What a heavy-chain-led antibody needs to cover the face of a RelE/ParE-family toxin

The antibody in this design run covers a mixed face of its target, where greasy side chains from a strand and two helices sit among charged ones. The target is a type II toxin-antitoxin system RelE/ParE family toxin from a Chloroflexota bacterium, and the sequence shown may be one domain of it. The binder is an antibody Fv, a heavy-chain and a light-chain variable domain. All structures here are modelled, not measured, and each verdict on binding is computed from how a structure prediction model scored the interface.

Target sequence: MKPLIRFRVEARLDIQEAYDWYEERLQGIGDRFLAAVDQCIDRVAANPSGFPTVYADVRRALLQRFPYSVLYRVEGDFITVLGCFHGRRDPRTSEERR

Starting antibody: VH: QVQLQESGAEVMKPGASVKISCKATGYITIFSTIEWVKQRPGHGLEWIGEINLKYGNTYYNEKFKGKATFTADTSSNTAYMQLSSLTSEDSAVYYCAREELLNIYWGQGTTLTVSS VL: DIELTQSPATLSVTPGDSVSLSCRASQSVDKYFHWYQQKSHESPRLLIKYANMLDSGIPSRFSGSGSGTDFTLSINSVETEDFGMYFCQQVHEIQFTFGGGTKLEIK

Predicted structure:
């Protein structure tokens, strides 16, 4: 299977906000954050069913070295990234992140 | 700033093939996608398809399947579009556009003229 | 394919006028929708992304609104540099499509 990666606009905004926050703290940490997102997506793409569901068909994969999680869903040929949330907090708004 | 460098204008004969390049400068992220767009004189913009520079997955407009083929060289961050079996209808300006997280950057275009 | 219908095909205005350009999608594209400007012999320029987000460096006289099927680009107090072609694009479903364009020209 060659899964196709798509990001919902809300997930892109989540990532941009985190990137900007880290860059304000120290220039260059935002790039490391994006690399961690990249590595997380690589792991999801290699094993889409290998991460725990958090509700319904939505799964959560933790970033390495950063306190963020990627929420995603497998939709046919797509892996759709629904959000990128700080910490392991409640992802109860993921239906709004379709 | 992120920049795109497209290959130069081409004049080709019918039946030939051409390969247009689009080099992305700066950091490549998981969002770095190259969109290919055709514009003939007096016509609007037509989406040809896209290629993701990190993952290599491609999507083609059905109209261009068999006409356009996308590849990428990750070592040089360069995307390529090959157009085959050229006809006069392939004469157009071809743009590449680089999509990043929330930003889109356009190249200057490559003019292709197909004439006998 | 999702068809995008732009109207009007041509708008003739005097600098200082305020205008609205329309784009209608044949089915919902949610907010996955962009507006571009293209001047003669130039590449398209992104104006509005995701229906209502102004791109960096774009003057605030430009704004976008709408979601689903009906989208509007507004230009408050048109300036001479604003004349040219305007295209909409949907990026909701693969087979991305562009509208046919609206020409904004000096009256």

Residues are numbered sequentially along each chain as shown. In the starting model the heavy chain does most of the work. I30 and F31 in CDR-H1 lie against the target's F7, with I30 also reaching D38 and F31 reaching I15. In CDR-H2, Y55 rests on the target's I5 and I41, while K54 pairs its positive charge with D38 and D42. In CDR-H3, L101 and L102 sit along the target helix that carries R12 and Q16. The light chain adds Y32 and Y50 beside the target's V9, and M53 beside L13. Every trial starts from the template, meaning the best design so far.

1. Does a methyl group matter at a glycine on the edge of CDR-H2? The heavy-chain change G56A tests this at a residue that only grazes the target's K2. It is predicted to be neutral, and the template stays as it is. A56 makes no steady contact with the target, so a small swap in a spot this empty probably has little to act on.

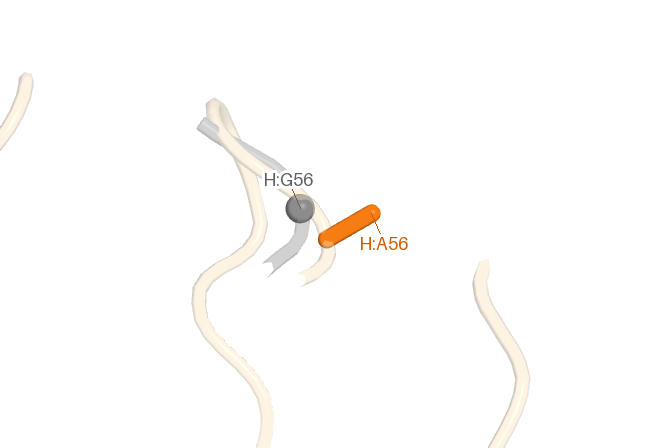
Close-up of heavy-chain G56A, with the old side chain in gray, the new one in orange and the target's residues in blue; no target residue is close enough to be drawn. Only one of the repeated predictions is pictured each time, with dashes for its possible hydrogen bonds; some don't hold up in repeat predictions, and the text doesn't count them.

2. What happens when two greasy heavy-chain residues both become glutamine? The changes are I30Q and L101Q. I30 lies against the target's F7 and D38; L101 covers R12, I15 and Q16, and its backbone hydrogen-bonds to R12. Together they are predicted to be strongly deleterious, and the template is kept. The model does not place either glutamine reliably, so no new contacts can be read. Polar side chains probably suit these partly greasy sites poorly, but the pair does not show which change does the harm.

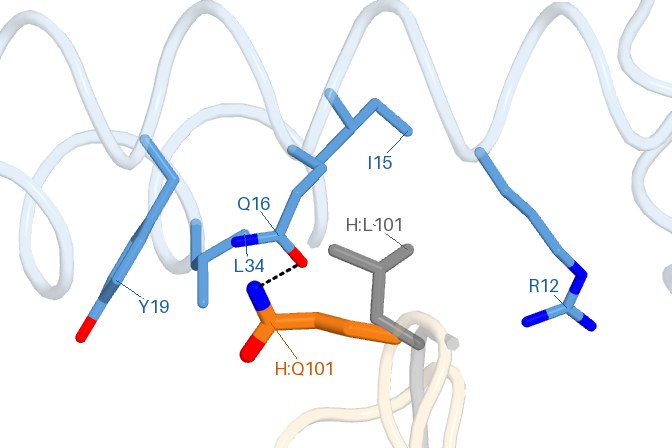
Close-up of heavy-chain L101Q, with the target's R12, I15, Q16, Y19 and L34 drawn.

3. Can the same two loops accept different greasy side chains? The heavy-chain changes F31L and L101I alter shape but not polarity. F31 touches the target's F7 and I15, and L101 has the contacts described above. The pair is predicted to be neutral, so neither change is carried forward. L31 keeps F7 but not I15, while I101 keeps R12, I15 and the backbone hydrogen bond, exchanging Q16 for L34. Preserved greasy character may explain the tolerance.

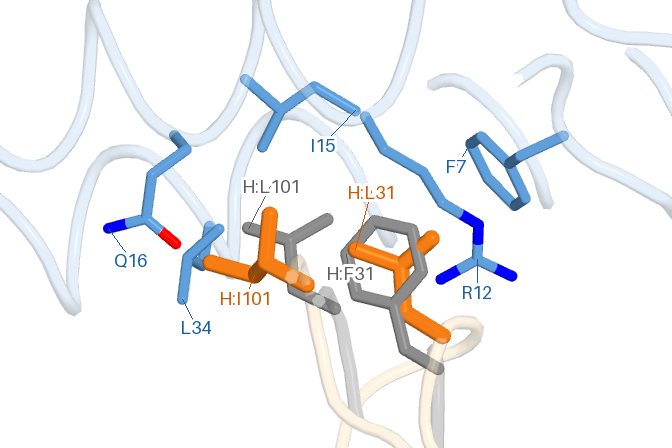
Close-up of heavy-chain F31L and L101I, with the target's F7, R12, I15, Q16 and L34 drawn.

4. How much does the template depend on the tyrosine in CDR-H2? Heavy-chain Y55T removes a ring that rests on the target's I5 and I41 and a hydroxyl that hydrogen-bonds to D42. The change is predicted to be neutral, and the template is unchanged. T55 has no steady contact, and nearby N57, Y59 and E100 lose contacts too. With so much missing from the model, the contacts do not explain why the prediction holds level.

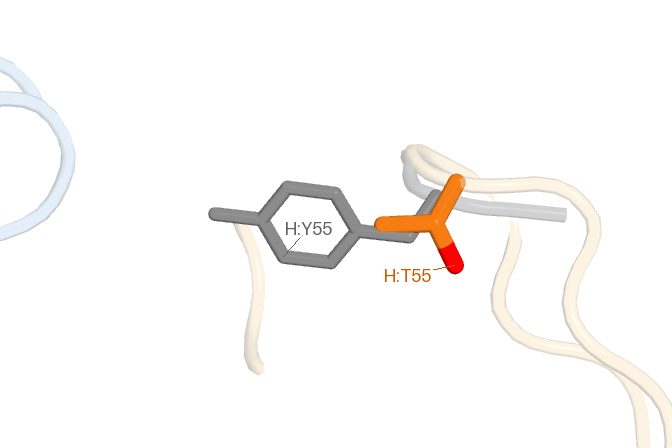
Close-up of heavy-chain Y55T, with the old binder laid onto the new pose; no target residue is close enough to be drawn.

5. Could a positive charge in CDR-H1 make use of the target's acidic residues? Heavy-chain I30R replaces an isoleucine that touches F7 and D38. It is predicted to be neutral, and I30 stays in the template. R30 forms salt bridges with the target's D38 and D42, hydrogen-bonds to the backbone of D38, and still lies against F7. Meanwhile F31 loses I15, Y55 loses I5 and N57 loses L4, so the new charge pairing may simply be offset by contacts given up nearby.

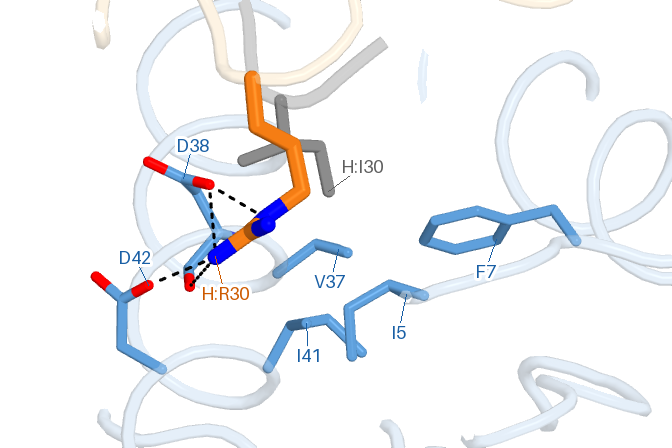
Close-up of heavy-chain I30R, with the target's I5, F7, V37, D38, I41 and D42 drawn.

6. What if one phenylalanine in each chain becomes leucine? The changes are heavy-chain F31L, at the residue touching the target's F7 and I15, and light-chain F33L, in CDR-L1 and without steady target contact. The pair is predicted to be beneficial, and both changes enter the template. L31 keeps F7, L33 still touches nothing, and the side chain of heavy-chain N57 now hydrogen-bonds to the backbone of the target's K2. Other CDR-H2 contacts disappear, so the contact pattern does not account for the gain, nor can it be assigned to either leucine.

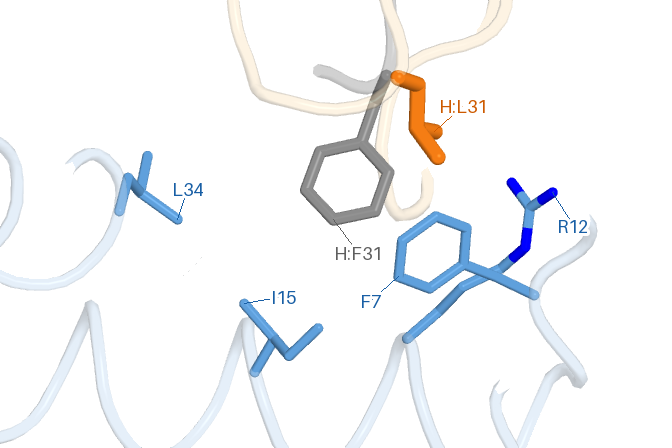
Close-up of heavy-chain F31L, with the target's F7, R12, I15 and L34 drawn.

7. Are two histidines an improvement on the heavy chain's Y27 and N57? The changes Y27H and N57H affect a CDR-H1 tyrosine lying against the target's D31 and a CDR-H2 asparagine whose side chain hydrogen-bonds to the backbone of K2. Together they are predicted to be deleterious, and neither is kept. H27 moves to L34, while H57 retains its hydrogen bond and adds packing on K2 and L4. Since local contact at 57 grows, the contacts offer no clear reason, and the two effects cannot be separated.

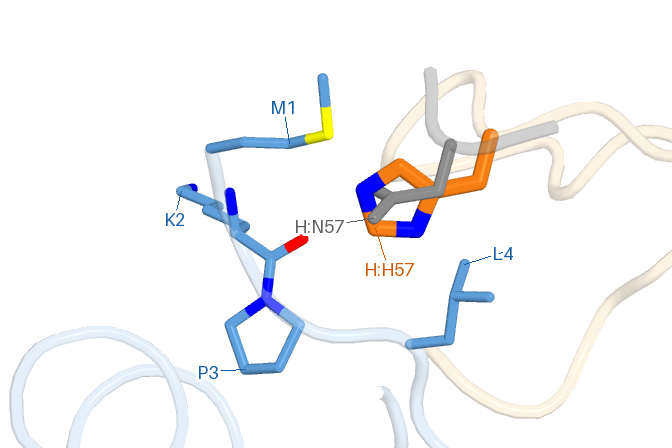
Close-up of heavy-chain N57H, with the target's M1, K2, P3 and L4 drawn.

8. What does a smaller polar side chain do at position 57? Heavy-chain N57S shortens the asparagine that hydrogen-bonds to the backbone of the target's K2. The change is predicted to be beneficial, and S57 joins the template. The pose shifts: S57 now touches L4 and I5 and hydrogen-bonds to the backbone of I5, while Y55 regains I5 and L31 reaches I15. Some contacts are lost, including the salt bridge from K54 to D42. Serine is probably small enough to sit close to the strand while still offering a polar group.

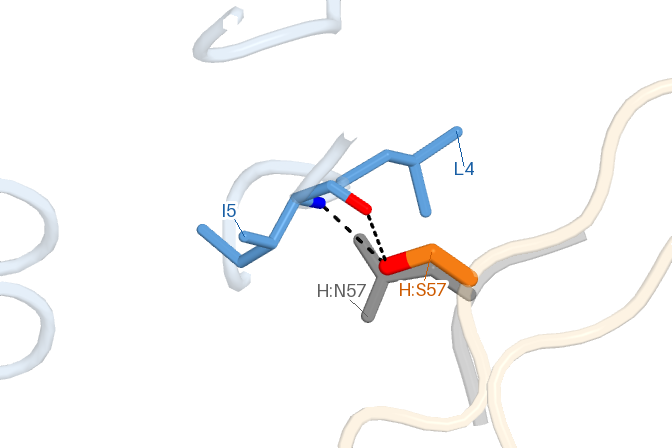
Close-up of heavy-chain N57S, with the old binder laid onto the new pose and the target's L4 and I5 drawn.

9. Does lysine in CDR-H1 find a partner, and does CDR-H2 need its asparagine? The heavy-chain changes are Y27K, where the tyrosine lies against the target's D31, and N52A, where the asparagine has only a marginal contact with F7. The pair is predicted to be neutral, and the template stands. K27 forms a salt bridge with D31, as opposite charges allow, and A52 touches nothing steadily. Any benefit from the charge pairing may be too small to show, or may be masked by the second change.

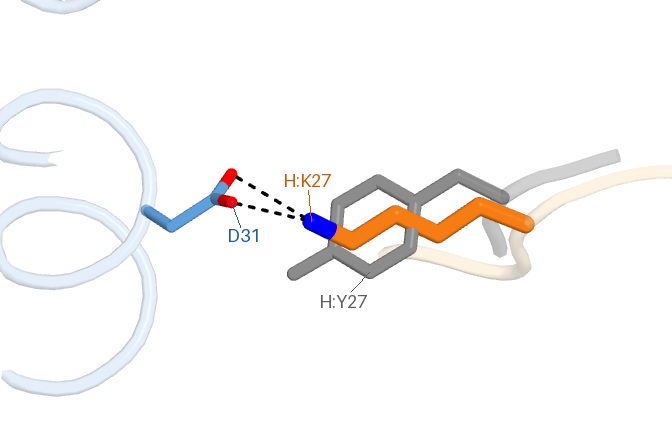
Close-up of heavy-chain Y27K, with the target's D31 drawn.

10. Can valine stand in for Y55 while glutamine replaces L101? In the current template, heavy-chain Y55 covers the target's I5, F7 and I41 and hydrogen-bonds to D38, and L101 lies against Q16. Y55V and L101Q together are predicted to be strongly deleterious, so both original residues remain. V55 keeps only I5. Q101 gains hydrogen bonds to Q16 and Y19, which evidently do not rescue the design. Valine's smaller surface and missing hydroxyl are a likely part of the cost, though the pair leaves the shares unknown.

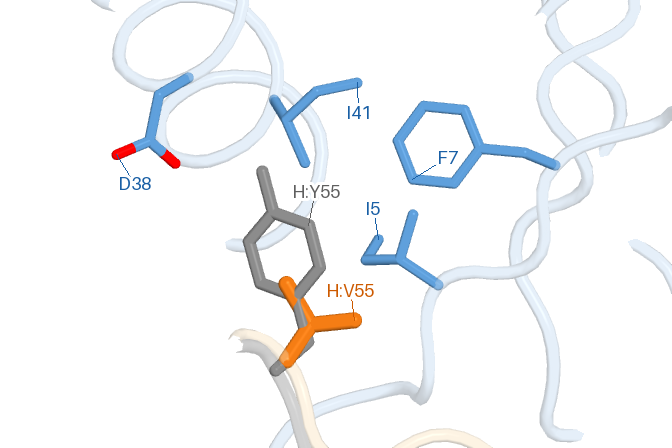
Close-up of heavy-chain Y55V, with the target's I5, F7, D38 and I41 drawn.

11. Is a longer, more flexible greasy side chain useful at position 30? Heavy-chain I30M replaces an isoleucine that touches the target's F7, V37 and D38. It is predicted to be deleterious, and isoleucine stays. M30 still covers F7 and V37, adds I15 and L34, and lets go of D38. That is no poorer a set of neighbors, so the contacts do not explain the setback.

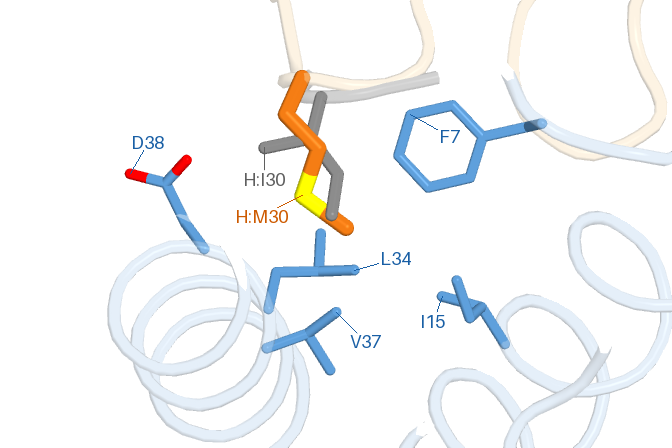
Close-up of heavy-chain I30M, with the target's F7, I15, L34, V37 and D38 drawn.

12. What does a negative charge do in place of the CDR-H2 tyrosine? Heavy-chain Y55D removes the ring over the target's I5, F7 and I41 and the hydrogen bond to D38. On its own, this change is predicted to be strongly deleterious, and Y55 is retained. The pose shifts, and D55 now rests only against K2. The likely reason is that a small acidic group cannot replace the ring's greasy surface and is unwelcome near the target's own D38.

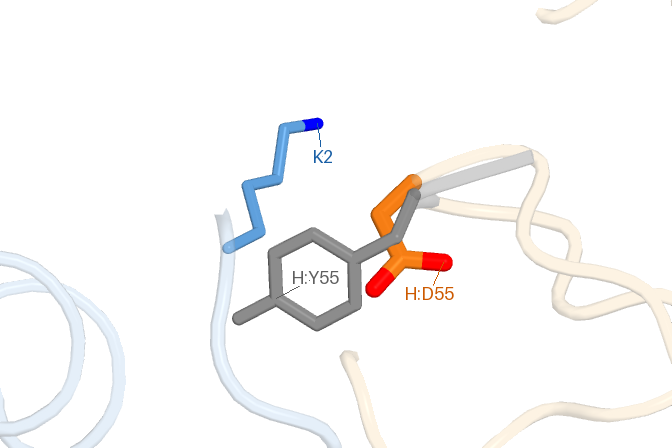
Close-up of heavy-chain Y55D, with the old binder laid onto the new pose and the target's K2 drawn.

13. Would a greasy side chain serve better than serine at position 57? Heavy-chain S57I replaces a residue that touches the target's L4 and I5 and hydrogen-bonds to the backbone of I5. The prediction is strongly deleterious, and S57 remains. I57 keeps L4 alone, and the pose shifts. Isoleucine is bulkier and has no polar group to restore the lost hydrogen bond, which probably contributes.

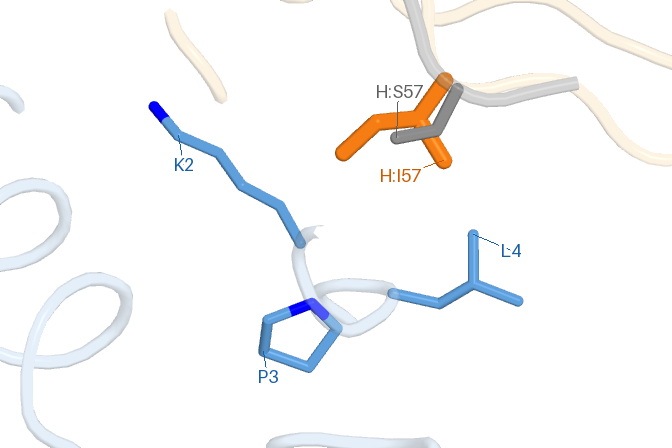
Close-up of heavy-chain S57I, with the old binder laid onto the new pose and the target's K2, P3 and L4 drawn.

14. Can two heavy-chain tyrosines become threonine at once? Y27T affects the residue lying against the target's D31, and Y55T the one covering I5, F7 and I41 with a hydrogen bond to D38. The two changes are predicted to be strongly deleterious together, and neither is adopted. T27 hydrogen-bonds to D31, but T55 has no steady contact and the pose shifts. Losing two aromatic rings is a plausible cause. Y55T alone is neutral in the starting design, so its effect may depend on the surrounding template or on the added Y27T.

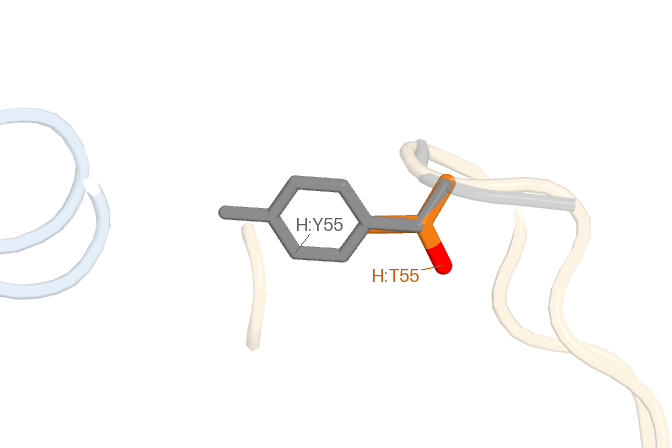
Close-up of heavy-chain Y55T, with the old binder laid onto the new pose; no target residue is close enough to be drawn.

15. What can an aromatic residue do at position 52? Heavy-chain N52Y replaces the CDR-H2 asparagine that has only a marginal contact with the target's F7. The change is predicted to be beneficial, and Y52 enters the template. It lies against R6 and F7, and its side chain hydrogen-bonds to the backbone of F7, although I30 gives up its own contact with F7. Tyrosine probably helps by bringing a broad ring and a polar hydroxyl to a place where asparagine did little.

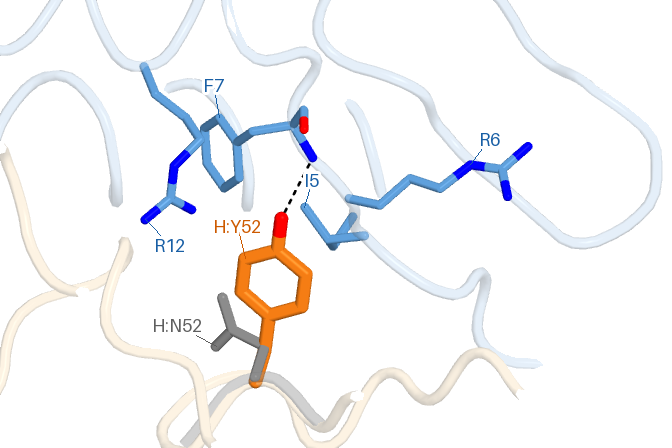
Close-up of heavy-chain N52Y, with the target's I5, R6, F7 and R12 drawn.

16. Does the light chain's CDR-L2 methionine still matter? M53E puts a negative charge at a residue that touches the target's L13 in the starting model but has no steady contact in the current template. The change is predicted to be neutral, and the methionine stays. E53 has no steady contact either, so the site is probably too remote for the swap to register.

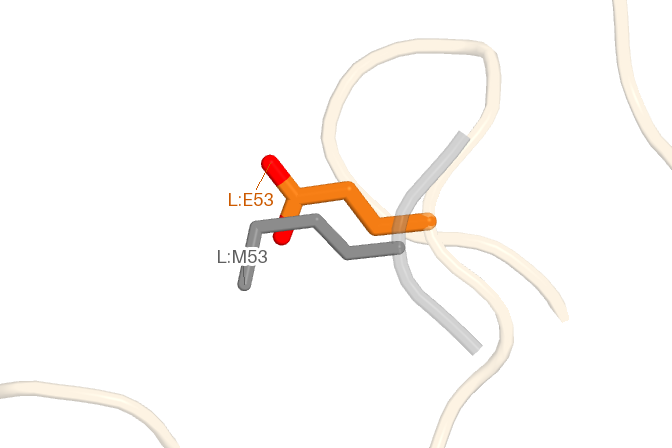
Close-up of light-chain M53E; no target residue is close enough to be drawn.

17. Can larger aromatic residues replace a serine and a glutamate? Heavy-chain S57W acts where serine touches the target's L4 and I5 and hydrogen-bonds to the backbone of I5. Light-chain E93Y, in CDR-L3, acts where glutamate forms a salt bridge with R8. The pair is predicted to be strongly deleterious, and the template is kept. W57 touches K2 and I5 without the hydrogen bond, Y93 has no steady contact, and the pose shifts. Lost polar and charge pairing may be to blame, but the two changes are not separated.

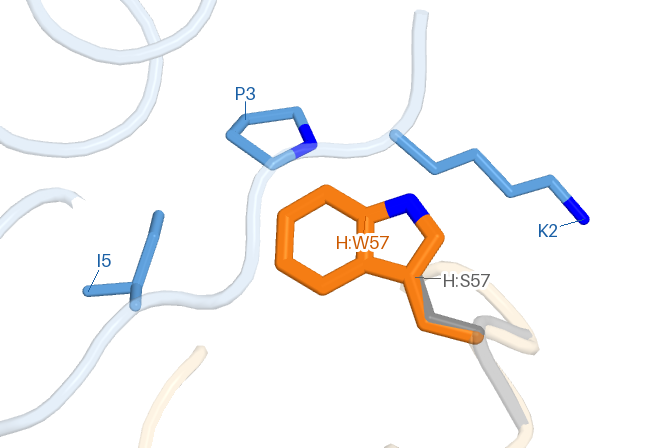
Close-up of heavy-chain S57W, with the old binder laid onto the new pose and the target's K2, P3 and I5 drawn.

The overall best is therefore the template from trial 15, which carries heavy-chain F31L, N52Y and N57S and light-chain F33L. It is predicted to be far better than the starting antibody, and its modelled interface is confident.

Final antibody: VH: QVQLQESGAEVMKPGASVKISCKATGYITILSTIEWVKQRPGHGLEWIGEIYLKYGSTYYNEKFKGKATFTADTSSNTAYMQLSSLTSEDSAVYYCAREELLNIYWGQGTTLTVSS VL: DIELTQSPATLSVTPGDSVSLSCRASQSVDKYLHWYQQKSHESPRLLIKYANMLDSGIPSRFSGSGSGTDFTLSINSVETEDFGMYFCQQVHEIQFTFGGGTKLEIK

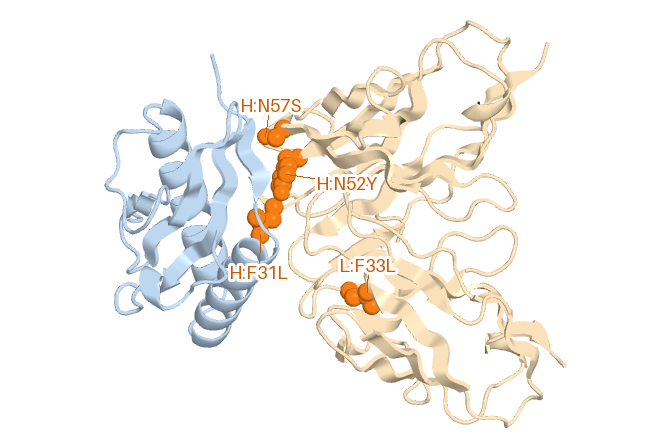
The whole final complex, with the target in pale blue, the binder in pale orange and the side chains that differ from the start shown as orange spheres.

What does this target want from a binder? The predictions favor a heavy-chain CDR-H2 that fits closely against the target's strand from L4 to F7. At position 57 they favor a small polar side chain: serine improves on asparagine, isoleucine alone is strongly unfavorable, and histidine and tryptophan each appear in a losing pair. At 52 they favor tyrosine, which reaches R6 and F7. At 55 tyrosine is the safest choice, because it combines a ring over I5, F7 and I41 with a hydrogen bond to D38. Aspartate there is clearly costly, valine fails in a pair, and threonine is tolerated in the starting design but not later alongside Y27T.

In CDR-H3, position 101 appears to want a greasy residue. Both pairs containing glutamine do badly, while isoleucine is tolerated in its pair, though no trial tests the position alone. Position 30 follows no simple rule: arginine, despite its salt bridges, only matches isoleucine, and methionine is worse. Leucine at 31 belongs to one neutral pair and one winning pair, so its own value is unsettled. At 27, lysine is tolerated in a pair beside the target's D31, while histidine and threonine occur only in losing pairs.

On the light chain, position 53 looks free to vary. Keeping E93 opposite the target's R8 is sensible, though its worth is not isolated. Y32 and Y50 cover V9 and L13 in the final model but are never tested. Above all, the predictions advise against judging a change by its new contacts alone, since several changes gain contacts and still fall behind.